Point mutations in a minibinder against a bacterial nitroreductase

The target was a bacterial nitroreductase: MATNDREQMVKPDFMSEEDWEGLKGATASLERIRGDAKADVARYLANPEGWSTGKGSPSGLPTLLLTMVGRKSGKEHTTPLVFLQDGDNMVVVASLAGYDAAPAWYLNVMATPECWVQCDHKRMPAIARDASPEERATLWPRLVAMFPTWGYFQSQTDRPFGIVILTPTASA

The starting minibinder was: GDEEEEAVKRAFPEVYARFRANEDALRAAARAEARAAGVEDEEEVEREVKKLLFVIFLSGLKILYMQ

Predicted complex (target, then binder):
Amino acid sequence: MATNDREQMVKPDFMSEEDWEGLKGATASLERIRGDAKADVARYLANPEGWSTGKGSPSGLPTLLLTMVGRKSGKEHTTPLVFLQDGDNMVVVASLAGYDAAPAWYLNVMATPECWVQCDHKRMPAIARDASPEERATLWPRLVAMFPTWGYFQSQTDRPFGIVILTPTASA
Amino acid sequence: GDEEEEAVKRAFPEVYARFRANEDALRAAARAEARAAGVEDEEEVEREVKKLLFVIFLSGLKILYMQ
């Protein structure tokens, strides 16, 4: 069970009370429809072009597909993740909306770092690792610049978000 | 309702702006989805497209939230 309660969150000064109540309701609705990623993956695979730059993705942000081994099931799981391109690396944040628990994909790749990343039509093997403290200090401001809400989510929990670096492995 | 939908758009203005920038492509995909589901009346297709577009927008937010 998550230990923080979204209904107890403090309204930011820049929001009206009406907008804040709407956001809380929409957030609860999003959490209610938190199903598996199958529909999102199907939408990606049906038309992959543009997702990795954000032009074809629902959020308008760069989005990849991560395929990993489930730590409990031993089966492959695929999920879309918004990412920051950093040279050859793709950087993803394990936020889970600021809840105290880490998301399942994070736990899976920390247990089995060998994974696959798909950007648009290109699927490639990759290896996952948590960012070092020095890397975190450099990457976090860039991630918050891309999606400022991650800064707000981090303020809602004592759990430091995993910042996962996905490095494509050489094919030959 | 409409008020709740507008509040979500105001709370995530940068995500909504990006969604709007992609809207033509997303609308075309939504029309194809509605017609594949058997909706043929143009007025009904347009209503389904509006519903599907908001579902797609929420999907983008869900990806960000559940990440």

All structures and binding effects described here were inferred by computation, and none was measured.

1. The first step was S59→K in binder helix 3, where the serine hydrogen bonded to target D40. The result was a large predicted loss, and the starting design remained the incumbent, the best design so far. The variant could not be placed reliably on the target. Lysine can pair with aspartate, but it was probably too long for a site where a small hydroxyl already reached its partner.

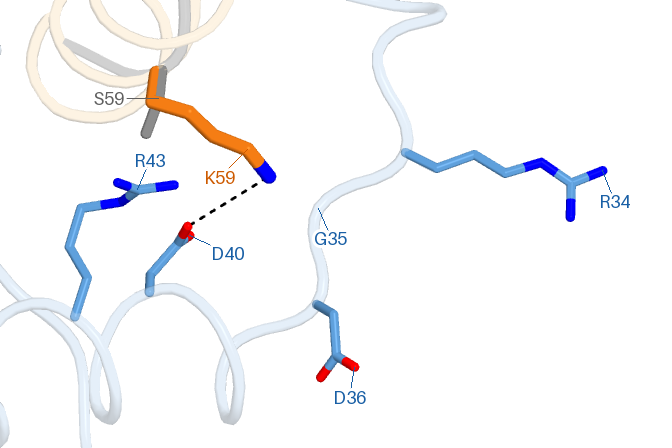
S59→K beside target R34, D40 and R43, with the old side chain gray, the new one orange and target residues blue. These views use one predicted model apiece and draw its polar contacts as dashes; some don't hold up in repeat predictions, and the text doesn't count them.

2. V15→R, in helix 2, replaced a valine that rested against target S59 and F147. Predicted binding was sharply reduced, and no convincing bound arrangement emerged. A compact nonpolar contact with an aromatic ring likely left neither room for arginine nor a partner for its charge.

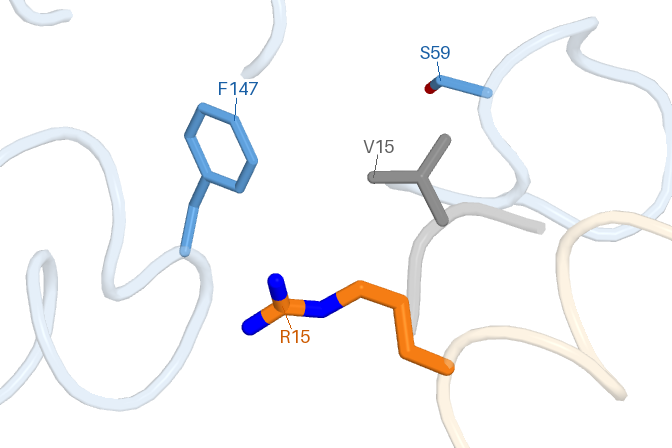
V15→R overlaid on the earlier design's pose, with target S59 and F147.

3. A25→R changed a helix 2 alanine that had no consistent contact with the target. The modelled interface improved, and this variant became the incumbent. R25 hydrogen bonded to the backbone of target E49, while binder L26 gained contact with target P58 and binder K62 lost its salt bridge to target D40. A polar side chain may have suited the neighbouring target loop better, though the added packing could also have contributed.

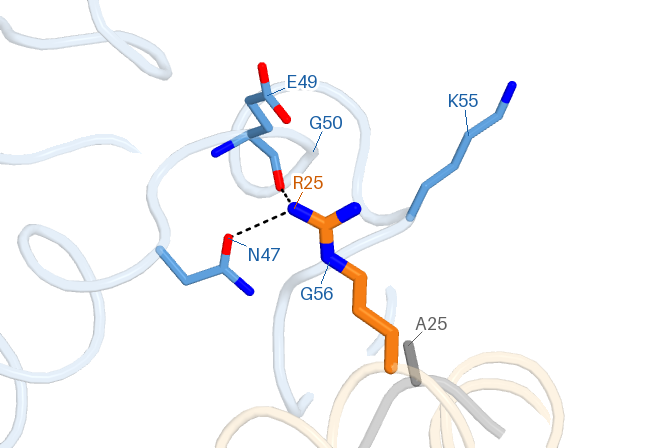
A25→R near target N47, E49 and K55.

4. In helix 3, I56 lay against target R43 and P58, and I56→L exchanged it for its isomer. The mutation was predicted to impair binding and was dropped. Leucine kept the R43 contact but lost P58, despite salt bridges gained from binder R10 to target E18 and binder K62 to target D40. Isoleucine branches closer to the backbone, a shape that probably fitted the proline ring better.

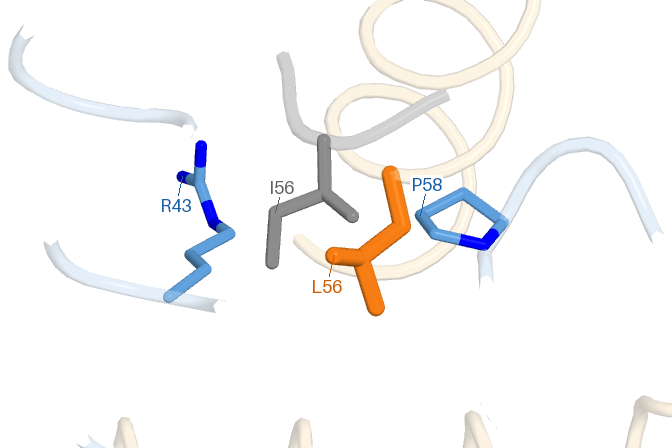
I56→L with target R43 and P58.

5. F19→Y added a hydroxyl to a helix 2 ring that also touched target P58. The modelled interface deteriorated badly. Tyrosine made no lasting target contact, binder N22 lost its hydrogen bonds to the backbone of target K55 and S57, and binder Y65 came away from target T27. The site apparently could not accommodate the hydroxyl, which needs both space and a polar partner.

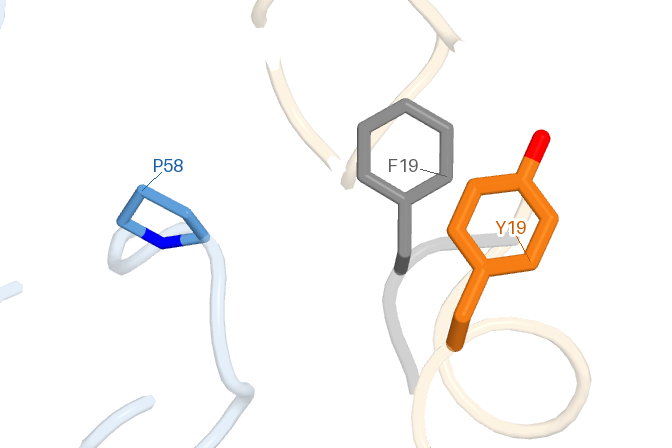
F19→Y next to target P58.

6. L26→D put an acid in place of the helix 2 leucine that had met target P58 since step 3. This variant was predicted to bind much more weakly. Aspartate did not engage the target, binder N22 lost its packing against target K55, and binder E33 and I56 both separated from target R43, which instead hydrogen bonded to binder S59. A short, charged side chain was presumably a poor cover for the nonpolar proline ring.

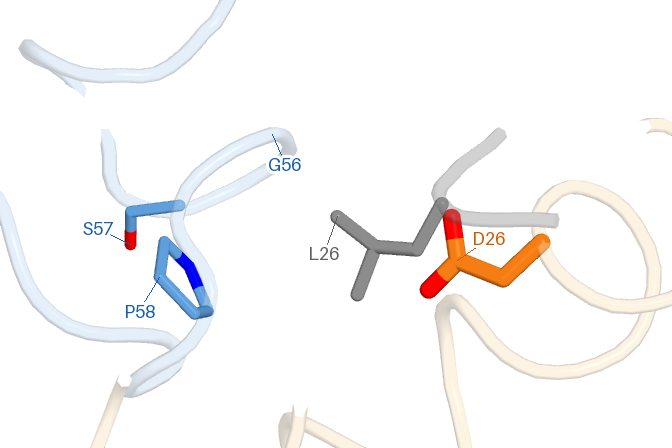
L26→D beside target G56, S57 and P58.

7. The next mutation was Y65→I, near the end of helix 3. The tyrosine contacted target T27, L30, A97 and F153, hydrogen bonded to target R6, and shared a backbone hydrogen bond with A97. The step brought a predicted gain and was carried forward with R25. Isoleucine gave up the R6 bond and the A97 packing, kept the rest and reached target F147. Its backbone also bonded to target S95, and binder K62 bonded to the backbone of target E31. The smaller hydrophobe probably sat more comfortably in this largely nonpolar pocket.

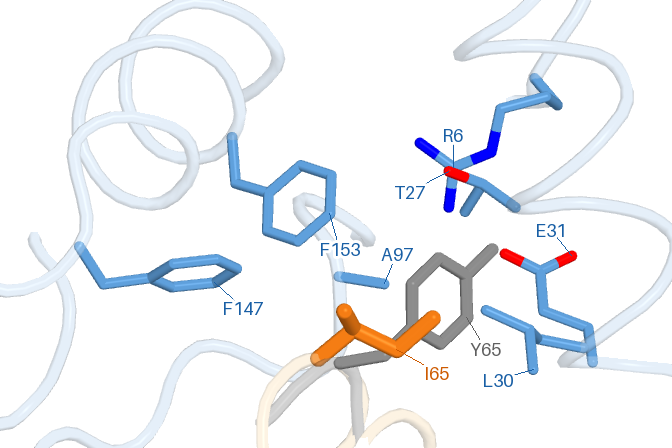
Y65→I among target R6, T27, L30, A97, F147 and F153.

8. A11→T enlarged a helix 1 alanine that touched target L23. Predicted binding was greatly reduced. Threonine still met L23, and binder R25 gained contacts with target K55, but binder F12 lost target L30, V15 lost target S59, and K62 lost its bond to target E31. The branched side chain may have pushed its neighbours out of position at a tight spot.

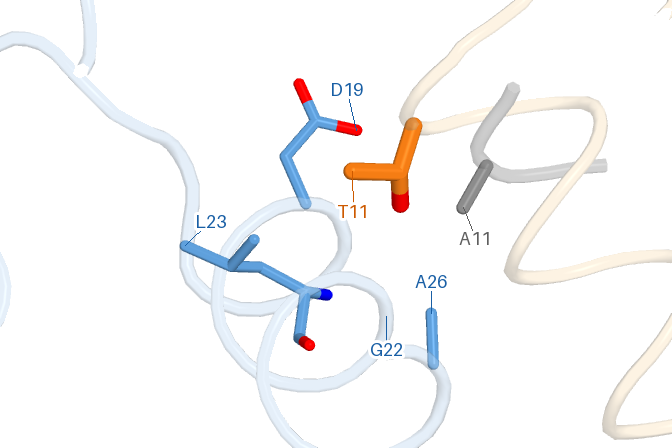
A11→T with target D19, G22, L23 and A26.

9. A32→R lengthened a helix 2 residue that had no persistent target partner. It was predicted to improve binding, so it joined R25 and I65 in the incumbent. The new arginine hydrogen bonded to target N47, with no notable changes elsewhere. Its reach probably let it add a polar contact at the edge of the interface without disturbing the existing ones.

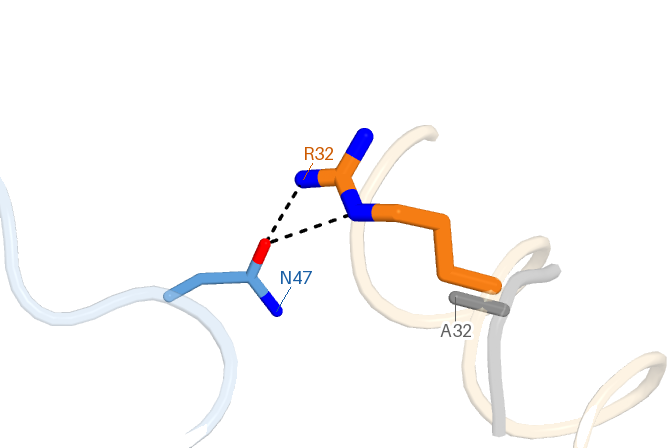
A32→R and target N47.

10. I56→F tried an aromatic ring in place of the isoleucine lying against target R43 and P58. A large predicted loss followed. Like leucine, phenylalanine held R43 but not P58. Binder F12 also lost target L30 and F147, and binder E4 lost its salt bridge to target R32, suggesting that the extra bulk disturbed the fit well beyond helix 3.

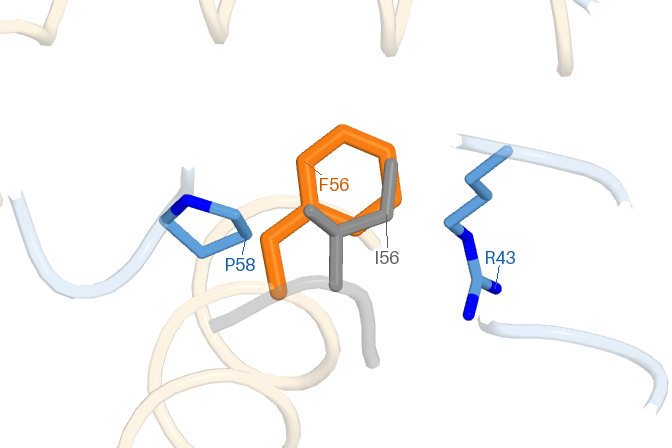
I56→F beside target R43 and P58.

11. In helix 1, A7→V replaced an alanine that only grazed target A26. The variant was predicted to bind far more weakly. Valine gained packing against target D19 and L23, and binder R10 formed a salt bridge with D19. However, binder E4 lost target R32, V8 lost target A26, and binder R32 lost target N47. The new local contacts seem to have come at the expense of more useful ones.

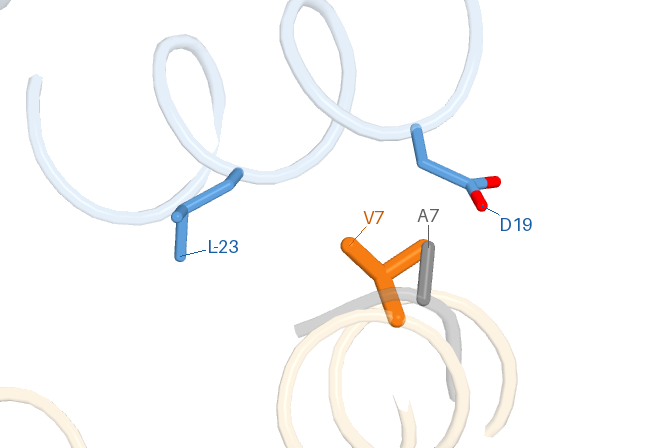
A7→V near target D19 and L23, with the old binder overlaid on the new pose.

12. N22→Q added a methylene to a helix 2 asparagine that touched target K55 and hydrogen bonded to the backbone of target G54 and S57. The modelled interface deteriorated severely. Glutamine still touched K55 but bonded to the backbone of target G56 instead, while binder F12, R32 and L58 lost target L30, N47 and I33, respectively. The shorter amide probably matched the spacing of this loop's backbone.

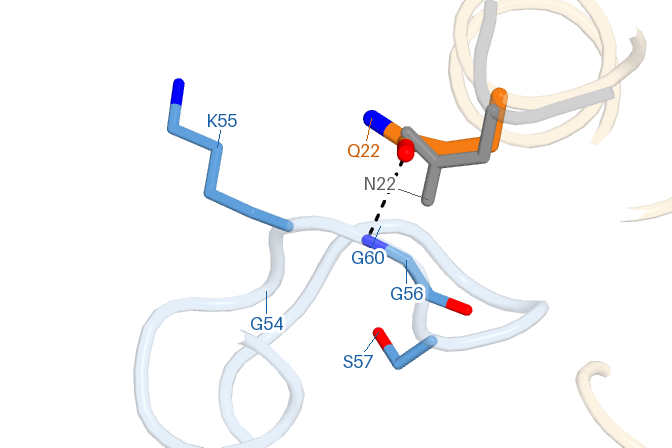
N22→Q against target G54, K55, G56 and S57.

13. R18→F swapped out a helix 2 arginine that lay along target G60 and L61. This was predicted to impair binding greatly. Phenylalanine touched only target L61, the binder shifted, and binder E4 lost its salt bridge while F12 lost target L30 and F147. Although the arginine had served as a packing residue, a rigid ring apparently could not follow the surface as its flexible chain had.

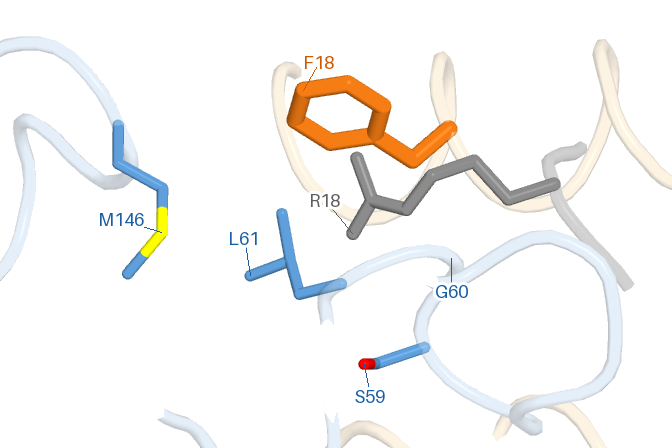
R18→F with target S59, G60, L61 and M146.

14. E4→L removed the charge from a helix 1 glutamate that touched and hydrogen bonded to target S29 and formed a salt bridge with target R32. The predicted loss was large. Leucine retained only the packing against S29. Binder R10 and A11 gained contacts with target E18 and L23, but binder V8, N22 and R32 lost theirs with target A26, S57 and N47. The carboxylate had likely anchored this end of the helix.

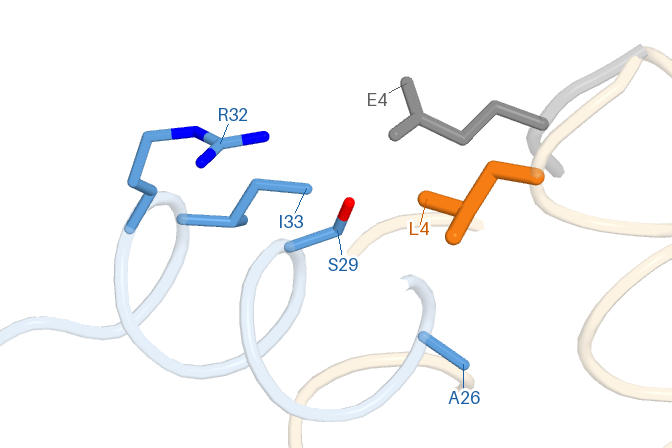
E4→L near target A26, S29, R32 and I33.

15. I65→D replaced the isoleucine from step 7, which sat among target T27, L30, F147 and F153 and made backbone hydrogen bonds to target S95 and A97. Predicted binding was drastically reduced, and the variant had no dependable modelled position on the target. Stripping water from a carboxylate to bury it among leucine and phenylalanine side chains was the likely cost.

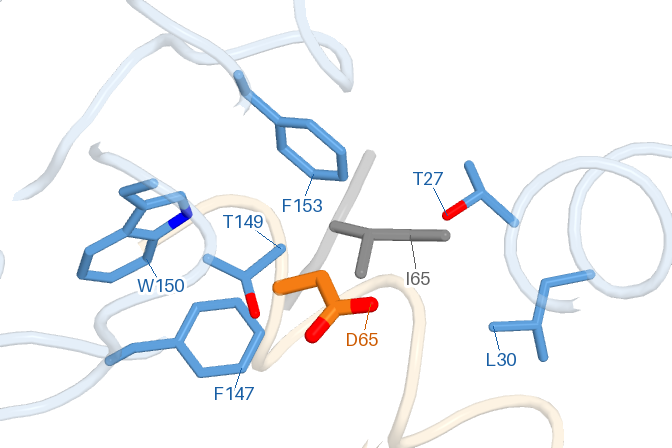
I65→D overlaid on the earlier design's pose, with target T27, L30, F147 and F153.

16. L52→P altered a helix 3 leucine that merely brushed target R43. The modelled interface deteriorated sharply. Proline made no stable target contact, binder L26 lost target P58, and binder E33 lost its salt bridge to target R43. Proline lacks the backbone amide hydrogen that a helix needs, so it probably distorted helix 3 and its support of helix 2.

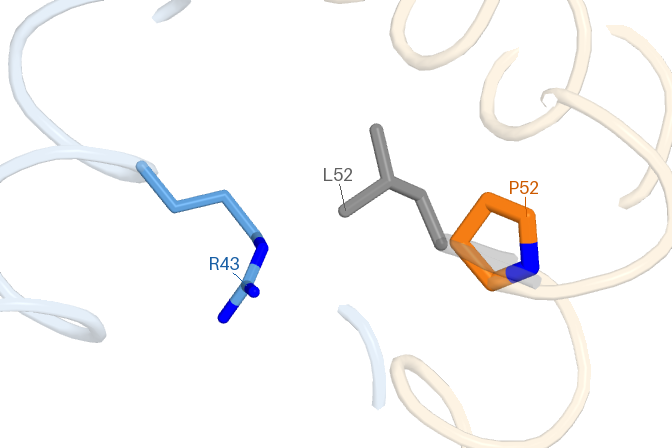
L52→P next to target R43.

17. I56→K introduced a positive charge where the isoleucine contacted target R43 and P58. The design was predicted to bind much more weakly than the incumbent. Lysine scarcely reached P58 and the binder moved, with its R18 meeting target S59, V15 losing that same serine, and F12 losing target L30 and F147. Repulsion from R43 may have added to the poor fit against P58 that all three replacements here shared.

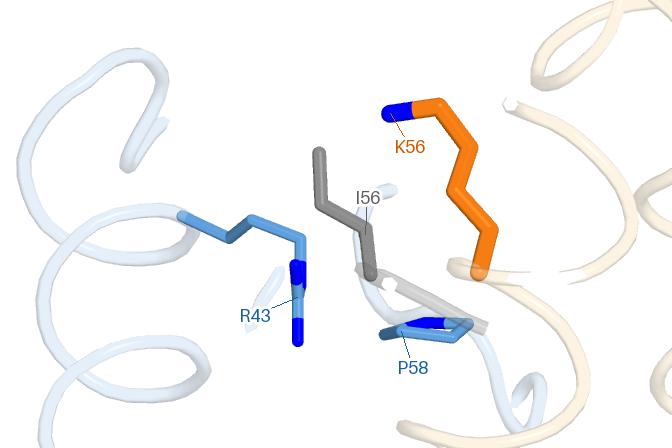
I56→K with target R43 and P58.

18. R25→S shortened the arginine from step 3, which by now lay against target K55 and hydrogen bonded to its backbone. Predicted binding was essentially unchanged, and the incumbent kept R25. Serine made only glancing contact with K55, so the arginine's own contacts appeared dispensable in this background and may not explain the earlier gain.

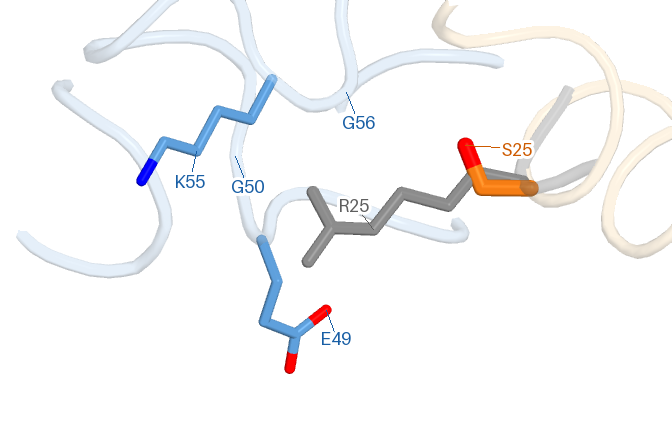
R25→S near target E49, G50, K55 and G56.

The best design overall was the incumbent from step 9, carrying A25→R, A32→R and Y65→I. It was predicted to bind far more tightly than the starting design, and its interface was modelled with confidence.

Its sequence was: GDEEEEAVKRAFPEVYARFRANEDRLRAAARREARAAGVEDEEEVEREVKKLLFVIFLSGLKILIMQ

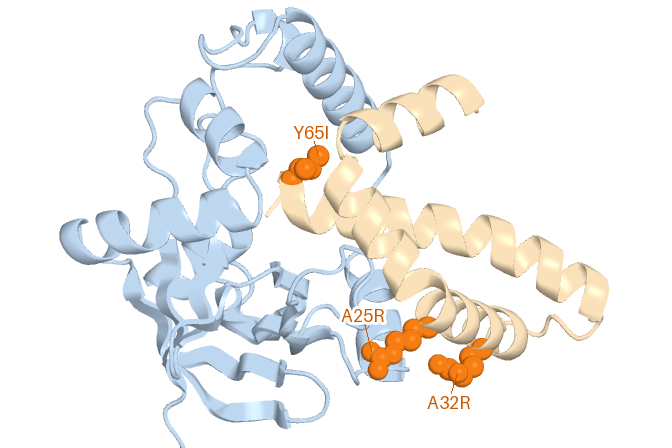
The whole final complex, with the target pale blue, the binder pale orange and the side chains changed by A25→R, A32→R and Y65→I as orange spheres.

Against this target, the predictions favored closely fitted hydrophobic side chains in two areas. Target P58 was covered by binder F19, L26 and I56, and even conservative changes at 19 and 56 gave predicted losses. The surface around target L30, F147 and F153 took binder F12, V15, L58, L61, L64 and I65, with isoleucine preferred to tyrosine at 65 and aspartate strongly disfavored. Binder Q67 also hydrogen bonded to the backbone of target V82, V93 and S95, but like positions 12, 58, 61 and 64 it was never varied, so its importance was suggested by contacts alone.

Around those areas, the predictions favored polar binder residues of a suitable length: an acid at 4 for target S29 and R32, asparagine at 22 for the target's G54 to S57 loop, a small hydroxyl at 59 for target D40, a flexible arginine at 18 along target G60 and L61, and arginine at 32 to reach target N47. Position 25 accepted either arginine or serine. The changes to avoid, by these predictions, were charges at the hydrophobic positions 15, 26, 56 and 65, lysine at 59, branched replacements for the alanines at 7 and 11, and proline within helix 3.